Side-chain changes in a minibinder against a Streptomyces PIN domain-containing protein

A proline set in a helix, offering its nonpolar ring to a partner, is the landmark of this site on the target, a PIN domain-containing protein from Streptomyces. The partner is a minibinder of 63 residues. All structures and outcomes described here come from computational prediction, and none from experiment.

Target sequence: MTELDAGPLDGTAMVADSFALYALATEHSDAARQLYAALQRGRLTLTVSTLAVATASAMRTCWDEYCPERHRPDSATLVRRLCTGPGVEVADMSVEASVAAGRLYASSSAVRIEGPEVLSSCHSVVLAQELGRDVLTVPRAAYCYSGSAVQELRCRTVLF

Starting binder sequence: GPSKEEVEKLLRNIGSILIENYPNSKRIAREILSEMHEIIEKYGGEHKNEFYKIIDEVMKALP

Co-folded model of the target and the binder:
């Protein structure tokens, strides 16, 4: 099995957004399974916002193009298991971070491209900026980080 | 919905993420280009042909 395209993540600390949490928790791809195993072995650590946890827990659609089981995973149970396991820290949402995330969201996109997952990604950006860390996410979530306001912050994303 | 300028900027920024950070990953390129196609089909309206040129530019910039 080919290893992750995201390069060596060993020893890194990142902020994971809701898409990353969902992909990891459901082990939706080979890359997700390998990264989950690395997380469990202490090879990386993730900080996640409470909004990212809530958003990932609400995801019910297998968005991998050819999900072999074509099932609706129990996302809430799997996300809880991931977030209470090794290497994951859930960060409280401060008033200041919440306001900053709202401003970033309001500055970033038109209504039709926006959604609750975009707001959640904005909060992940704010958390990553506060911690000086990159945001771990998946390729399909790139649109959440492509608005001008997010790009001006130079928040780096790591795709898996 | 989003304006032509907003869609164009979104597509170019998504393409730049691919080109600048993952130029050699065929898997990530496929996924990002697919996302760009979906955005164009959903939001492109009268400008789809113009927006598809952006995908061509991104593909030419990859090794």
């Amino acid at each position: 099995m080919t290893e992750l395209d995201a390069g060596p993540l060993d020893g890194t600390a990142m902020v994971a957004d809701s898409f990353a949490l969902y992909a990891l928790a459901t082990e939706h791809s080979d890359a997700a399974r390998q990264l989950y195993a690395a997380l469990q072995r202490g090879r990386l650590t993730l900080t996640v916002s409470t909004l990212a946890v809530a958003t990932a827990s609400a995801m019910r659609t297998c968005w991998d193009e050819y999900c072999p089981e074509r099932h609706r995973p129990d996302s809430a149970t799997l996300v809880r298991r991931l977030c209470t396991g090794p290497g994951v820290e859930v960060a409280d949402m401060s008033v200041e971070a919440s306001v900053a995330a709202g401003r970033l969201y309001a500055s970033s996109s038109a209504v039709r491209i926006e959604g609750p997952e975009v707001l959640s990604s904005c909060h992940s950006v704010v958390l990553a900026q506060e911690l000086g860390r990159d945001v771990l996410t998946v390729p399909r979530a790139a649109y959440c980080y492509s608005g001008s306001a997010v790009q001006e912050l130079r928040c780096r994303t790591v795709l898996f | 919905g989003p304006s032509k300028e907003e869609v164009e900027k979104l597509l170019r920024n998504i393409g730049s993420i691919l080109i600048e950070n993952y130029p050699n990953s065929k898997r990530i390129a496929r996924e990002i280009l697919s996302e760009m196609h979906e955005i164009i089909e959903k939001y492109g309206g009268e400008h789809k042909n113009e927006f598809y040129k952006i995908i061509d530019e991104v593909m030419k910039a990859l090794p």

The starting binder meets the target with two helices. On the first, Leu10 and Ile14 lie against a patch formed by the target's Ile113, Ala142 and Tyr143. On the second, Ile28, Glu31 and Ile32 gather around that proline, target Pro139. Residues numbered above 100 always belong to the target, and lower numbers belong to the binder unless stated otherwise. Each variant is made from the running best, which at first is the starting design.

Variant 1. K9E is a predicted improvement on the running best. Lys9, on the first helix, hydrogen-bonds to target Ser148, whereas Glu9 only grazes Ser109. Elsewhere, Asn21 settles against target Leu159 while Tyr22 loses its packing and backbone hydrogen bond there. These contacts do not readily explain the gain, though the reversed charge may play a part. K9E is carried forward.

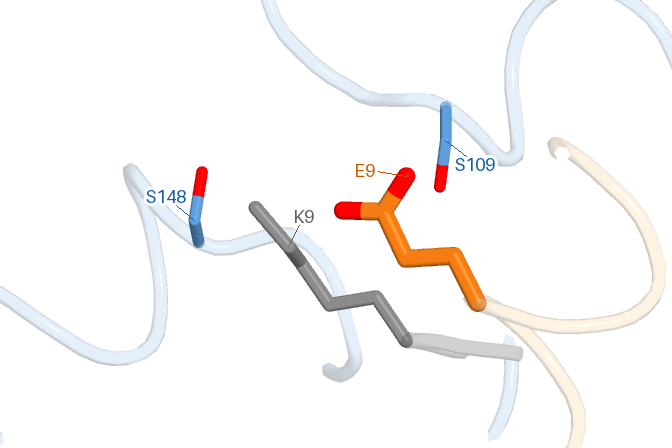
K9E is shown near target Ser109 and Ser148, with the old side chain in gray, the new one in orange and target residues in blue. These views use one predicted model apiece and draw its polar contacts as dashes; the text goes by what most predictions agree on, which may be fewer bonds.

Variant 2. Relative to the running best, I32W is predicted to strongly disfavor complex formation. Ile32, on the second helix, rests against target Pro139 and Leu159. With tryptophan there, the binder cannot be placed reliably on the target. The indole is probably too bulky for a space that suits a compact aliphatic side chain, and Ile32 stays.

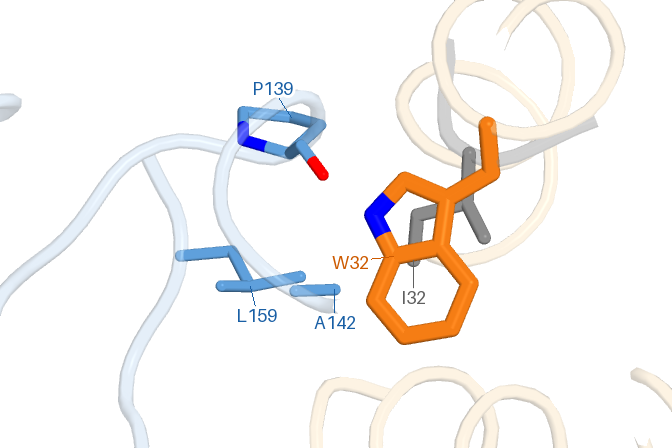
I32W is shown with target Pro139, Ala142 and Leu159.

Variant 3. Y43R in the binder greatly weakens predicted binding. Tyr43, on the second helix, lies against target Ile113 and hydrogen-bonds to its backbone, while the arginine variant has no dependable bound arrangement. Arginine can donate hydrogen bonds too, but a flexible, charged chain is likely a poor substitute for a ring covering a nonpolar residue. Tyr43 is retained.

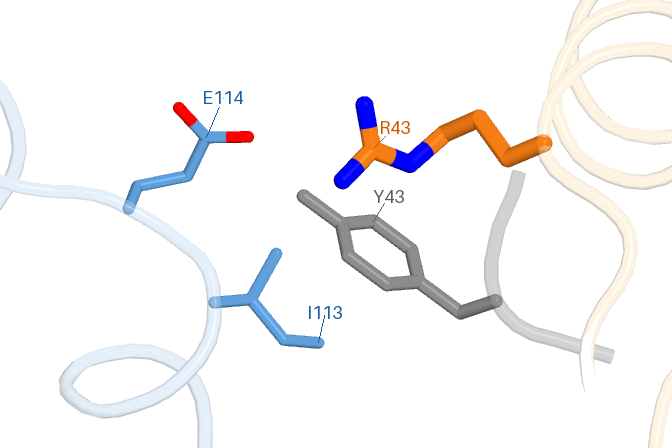
Y43R is laid onto the earlier design's pose beside target Ile113 and Glu114.

Variant 4. After I28S, I32R and E35D together, the predicted affinity is much lower. In the running best, both isoleucines of this second-helix stretch cover target Pro139 and Leu159, and Glu35 leans on Arg140. The variant's position on the target is uncertain. Putting polar and charged groups over a nonpolar patch is a plausible cause, but the loss cannot be assigned to any single change. None is kept.

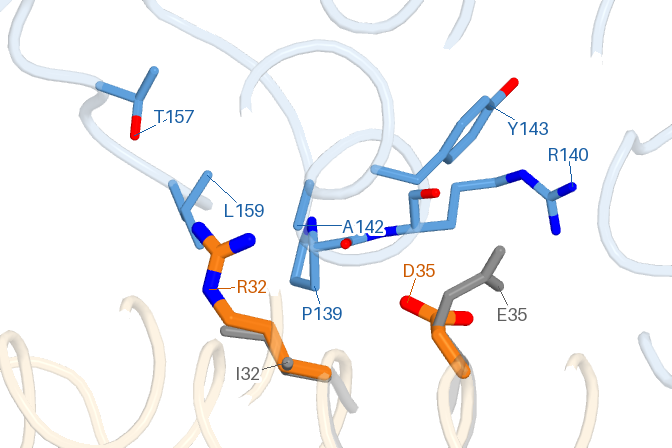
E35D and I32R are laid onto the earlier design's pose near target Pro139, Arg140, Tyr143 and Leu159.

Variant 5. With E35V, the binder is predicted to outperform the running best. Val35 sits against target Arg140 just as Glu35 does, so the contacts alone do not account for the difference. The glutamate makes no salt bridge there, and valine may supply similar packing without the cost of partly burying a charge. E35V is carried forward.

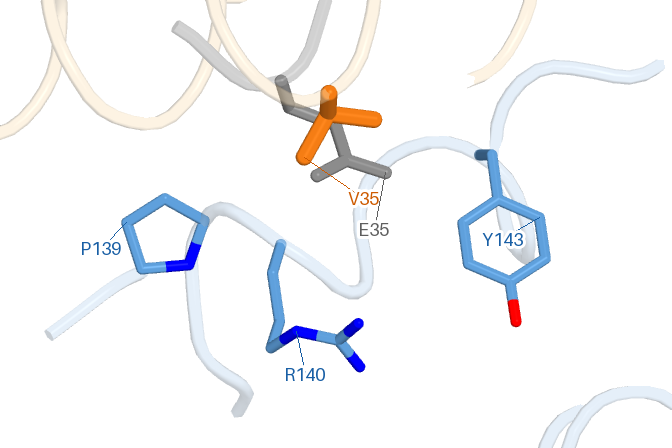
E35V is shown with target Pro139, Arg140 and Tyr143.

Variant 6. I17Y is a computed improvement on the running best. Ile17, on the first helix, only brushes target Ala142, Ser146 and Leu159. Tyr17 packs against Ala142, Tyr145 and Ser146 and hydrogen-bonds to Thr157. Binder Ile32 also gains contact with Ala142, while Ile14 loses it and Asn13 gives up its hydrogen bond to the Ser146 backbone. The longer side chain seems to span a gap and find a polar partner at its far end. I17Y is carried forward.

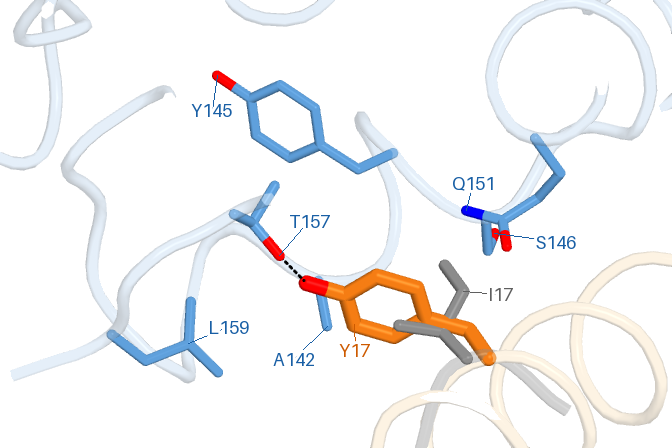
I17Y is shown with target Ala142, Tyr145, Ser146 and Thr157, with the old binder laid onto the new pose.

Variant 7. Relative to the running best, Y17T seems to disfavor complex formation in the prediction. Thr17 loses the tyrosine's packing and hydrogen bond and merely skims target Leu159, and Ile32 leaves Ala142. Asn13 and Tyr22 recover their hydrogen bonds to the target backbone, and Leu10 picks up Ser146, but these apparently do not compensate. This supports the idea that reach matters at position 17, where tyrosine stays.

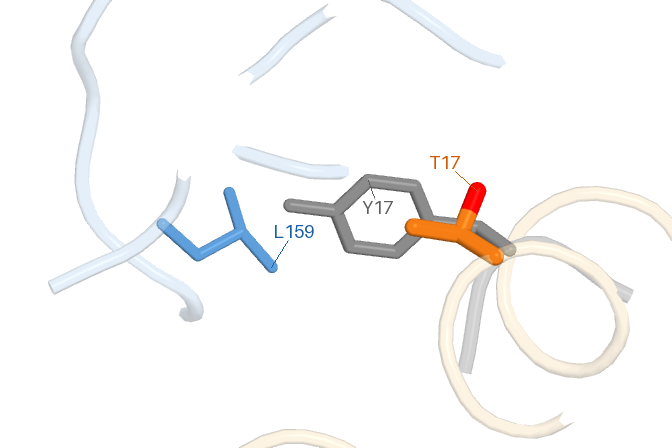
Y17T is shown with target Leu159, with the old binder laid onto the new pose.

Variant 8. L10F in the binder weakens modelled binding. Leu10, on the first helix, now rests on target Ile113, and Phe10 extends that contact to Ala110 and Tyr143. Touching more of the target need not mean fitting it better, and the rigid ring may crowd this part of the interface. The change is dropped.

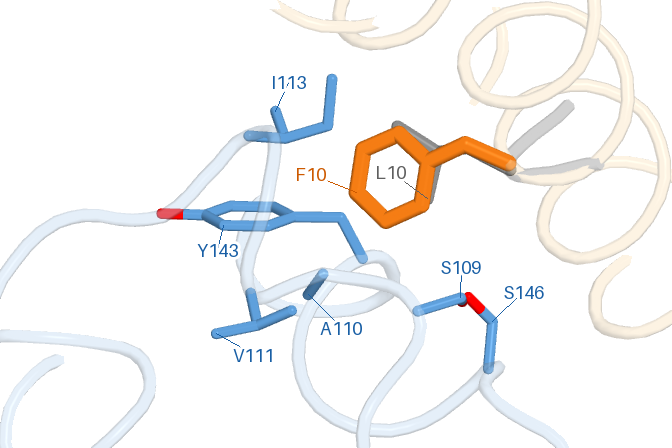
L10F is shown among target residues including Ala110, Ile113 and Tyr143.

Variant 9. After E9W, the expected affinity is far lower. Glu9 has no lasting contact with the target, yet the tryptophan variant yields no trustworthy complex, so no lost contact at this position explains the result. Since glutamate fares better than both lysine and tryptophan, its negative charge may help indirectly. Glu9 remains.

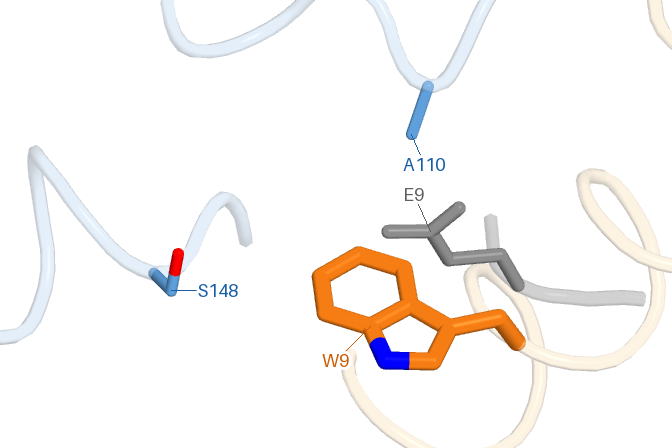
E9W is laid onto the earlier design's pose near target Ala110 and Ser148.

Variant 10. With Y17E, the binder is predicted to fall far short of the running best. The ring that lies on target Ala142, Tyr145 and Ser146 is gone, along with the hydroxyl that reaches Thr157, and no clear binding mode emerges. Glutamate could accept a hydrogen bond, but it probably offers too little packing surface and is costly to pull out of water. Tyr17 is retained.

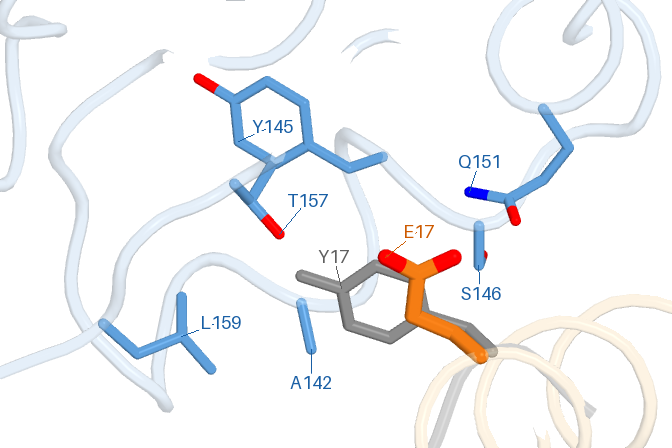
Y17E is laid onto the earlier design's pose beside target Ala142, Tyr145, Ser146 and Thr157.

Variant 11. I32W, now made alongside Val35 and Tyr17, is a large predicted regression from the running best. Ile32 here sits against target Pro139 and Ala142, and tryptophan again leaves the binder without a reliable placement. The same result in two backgrounds strengthens the inference that space is limited. Ile32 stays.

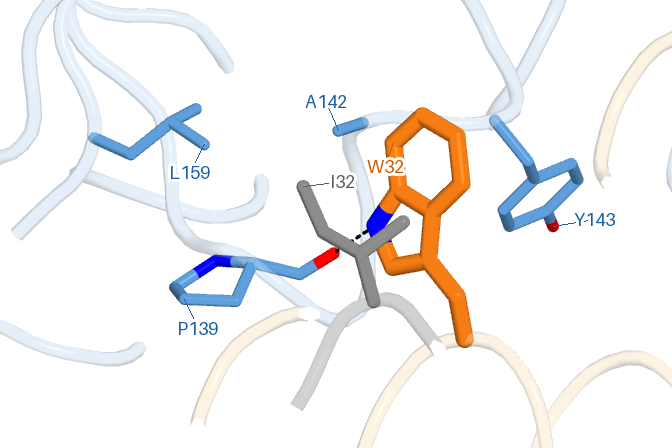
I32W is shown with target Pro139, Ala142, Tyr143 and Leu159.

Variant 12. Relative to the running best, E6L is expected to strongly disfavor complex formation. Glu6, early in the first helix, lies along target Arg112 and forms a salt bridge with it. Leucine cannot pair with that charge, and the variant has no well-defined place on the target. The salt bridge may anchor this end of the helix, and Glu6 is kept.

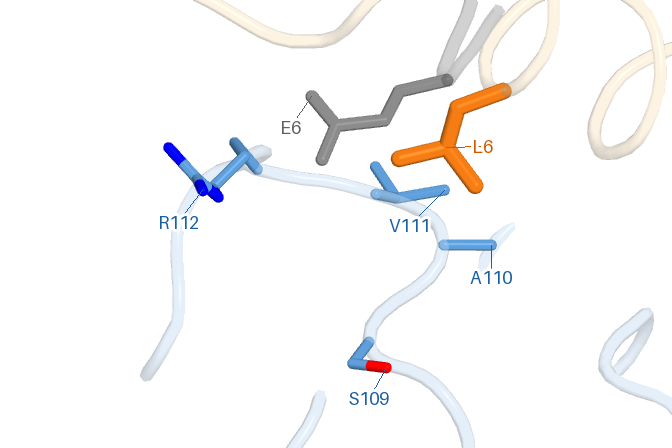
E6L is laid onto the earlier design's pose near target Ser109, Ala110, Val111 and Arg112.

Variant 13. E38I in the binder leaves predicted binding about as it is. Glu38, on the second helix, forms a salt bridge with target Arg140, while Ile38 packs against the target's Trp63 instead. The new nonpolar contact may offset the lost charge pair, or that pair may contribute little to begin with. The running best keeps Glu38.

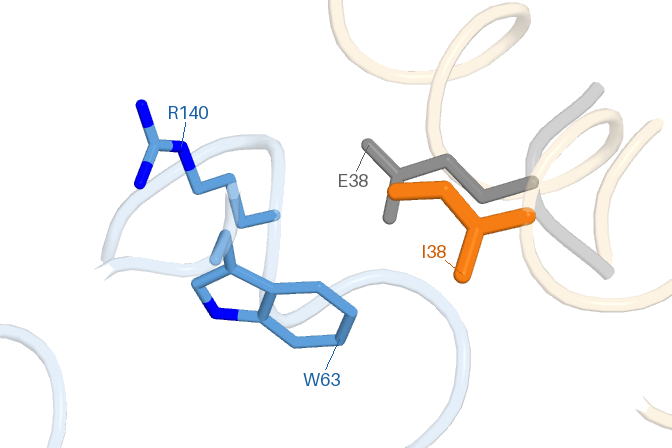
E38I is shown with the target's Trp63 and Arg140.

Variant 14. After N21F, the computed affinity is about the same. Asn21, at the end of the first helix, hardly reaches target Gln151, whereas Phe21 lies against it. Covering a flexible, polar side chain probably earns little compared with covering a nonpolar one. The change is not adopted.

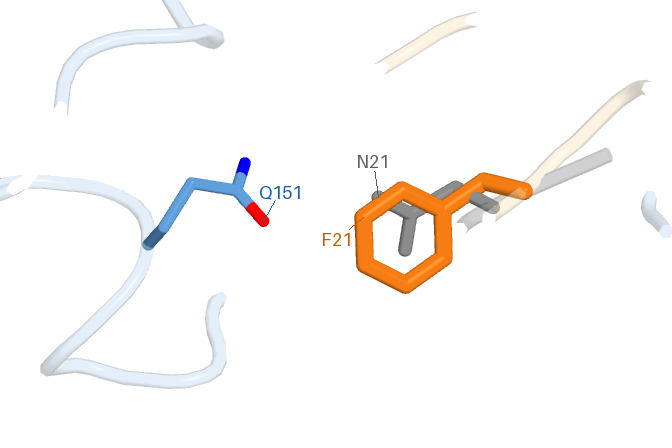
N21F is shown with target Gln151.

Variant 15. With N24D, the binder is predicted to perform much like the running best. Position 24 lies in the loop between the two helices, and neither asparagine nor aspartate keeps in contact with the target. A neutral result fits a swap of similar shapes outside the contact surface. Asn24 stays.

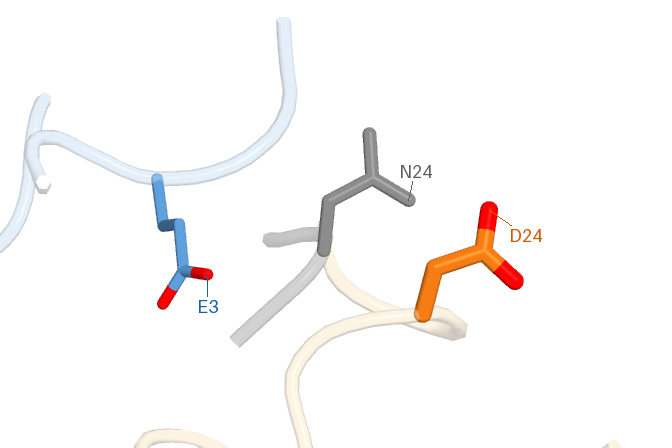
N24D is shown with the target's Glu3.

Variant 16. I28M is a large modelled regression from the running best. Met28 touches target Pro139 and Leu159 just as Ile28 does, and elsewhere Tyr17 loses its packing on Tyr145. So small a difference in contacts does not explain so large a drop. One possibility is that branched isoleucine holds a snug fit that the more flexible methionine cannot. Ile28 is retained.

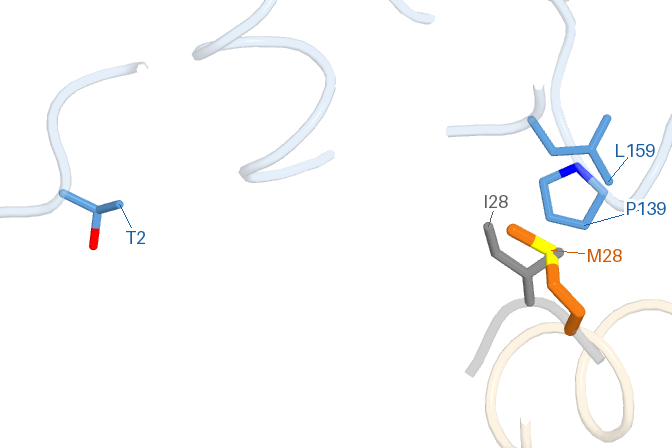
I28M is shown with the target's Thr2, Pro139 and Leu159.

Variant 17. Relative to the running best, L10I, I14L and V35T together are predicted to favor complex formation. Ile10 keeps the contact with target Ile113 and adds Ser109 and Ala110, while Leu14 keeps Tyr143 and adds Ala142. Thr35 only grazes Arg140, where valine packs against it. Tyr17 again loses Tyr145, which suggests that this contact is dispensable. A closer fit along the first helix may underlie the gain, but no change is tested alone. All three are carried forward.

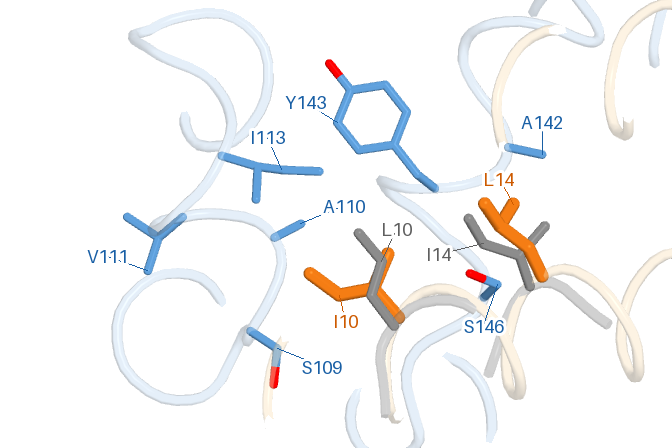
L10I and I14L are shown among target residues including Ser109, Ala110, Ile113, Ala142 and Tyr143.

Variant 17 is the best design overall, and its predicted binding is far better than that of the starting design. It carries K9E, L10I, I14L, I17Y and E35T, and its interface is modelled with confidence.

Final binder sequence: GPSKEEVEEILRNLGSYLIENYPNSKRIAREILSTMHEIIEKYGGEHKNEFYKIIDEVMKALP

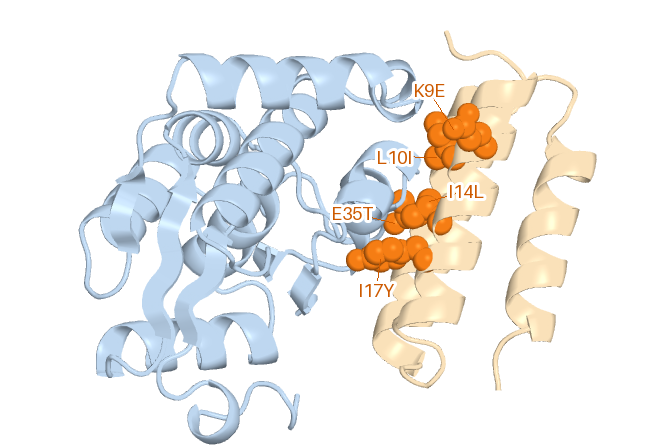
The whole final complex is shown with the target in pale blue, the binder in pale orange and the side chains that differ from the start as orange spheres.

Against this target, the predictions favor a core of medium-sized, branched nonpolar side chains. Binder Ile28 and Ile32 cover target Pro139 and its neighbors Leu159 and Ala142, while Ile10 and Leu14 cover the surface from Ile113 to Tyr143. Around that core they favor tyrosines that both pack and hydrogen-bond, with Tyr17 reaching target Thr157 and Tyr43 meeting Ile113. They also favor glutamate at position 6, opposite target Arg112, and at position 9, for reasons the contacts leave open. In the final model, binder Tyr22 hydrogen-bonds to Thr157 and Arg27 to the Phe160 backbone, though neither position is varied.

The predictions tolerate the changes tried at binder positions 21, 24 and 38, and the better designs have a small uncharged residue at 35. They disfavor bulky aromatics at 9, 10 and 32, methionine at 28, the tested replacements for Glu6, Tyr17 and Tyr43, and a set of polar changes over the Pro139 patch. Overall, they appear to reward side chains whose size and shape match the surface more than side chains that simply touch more of it.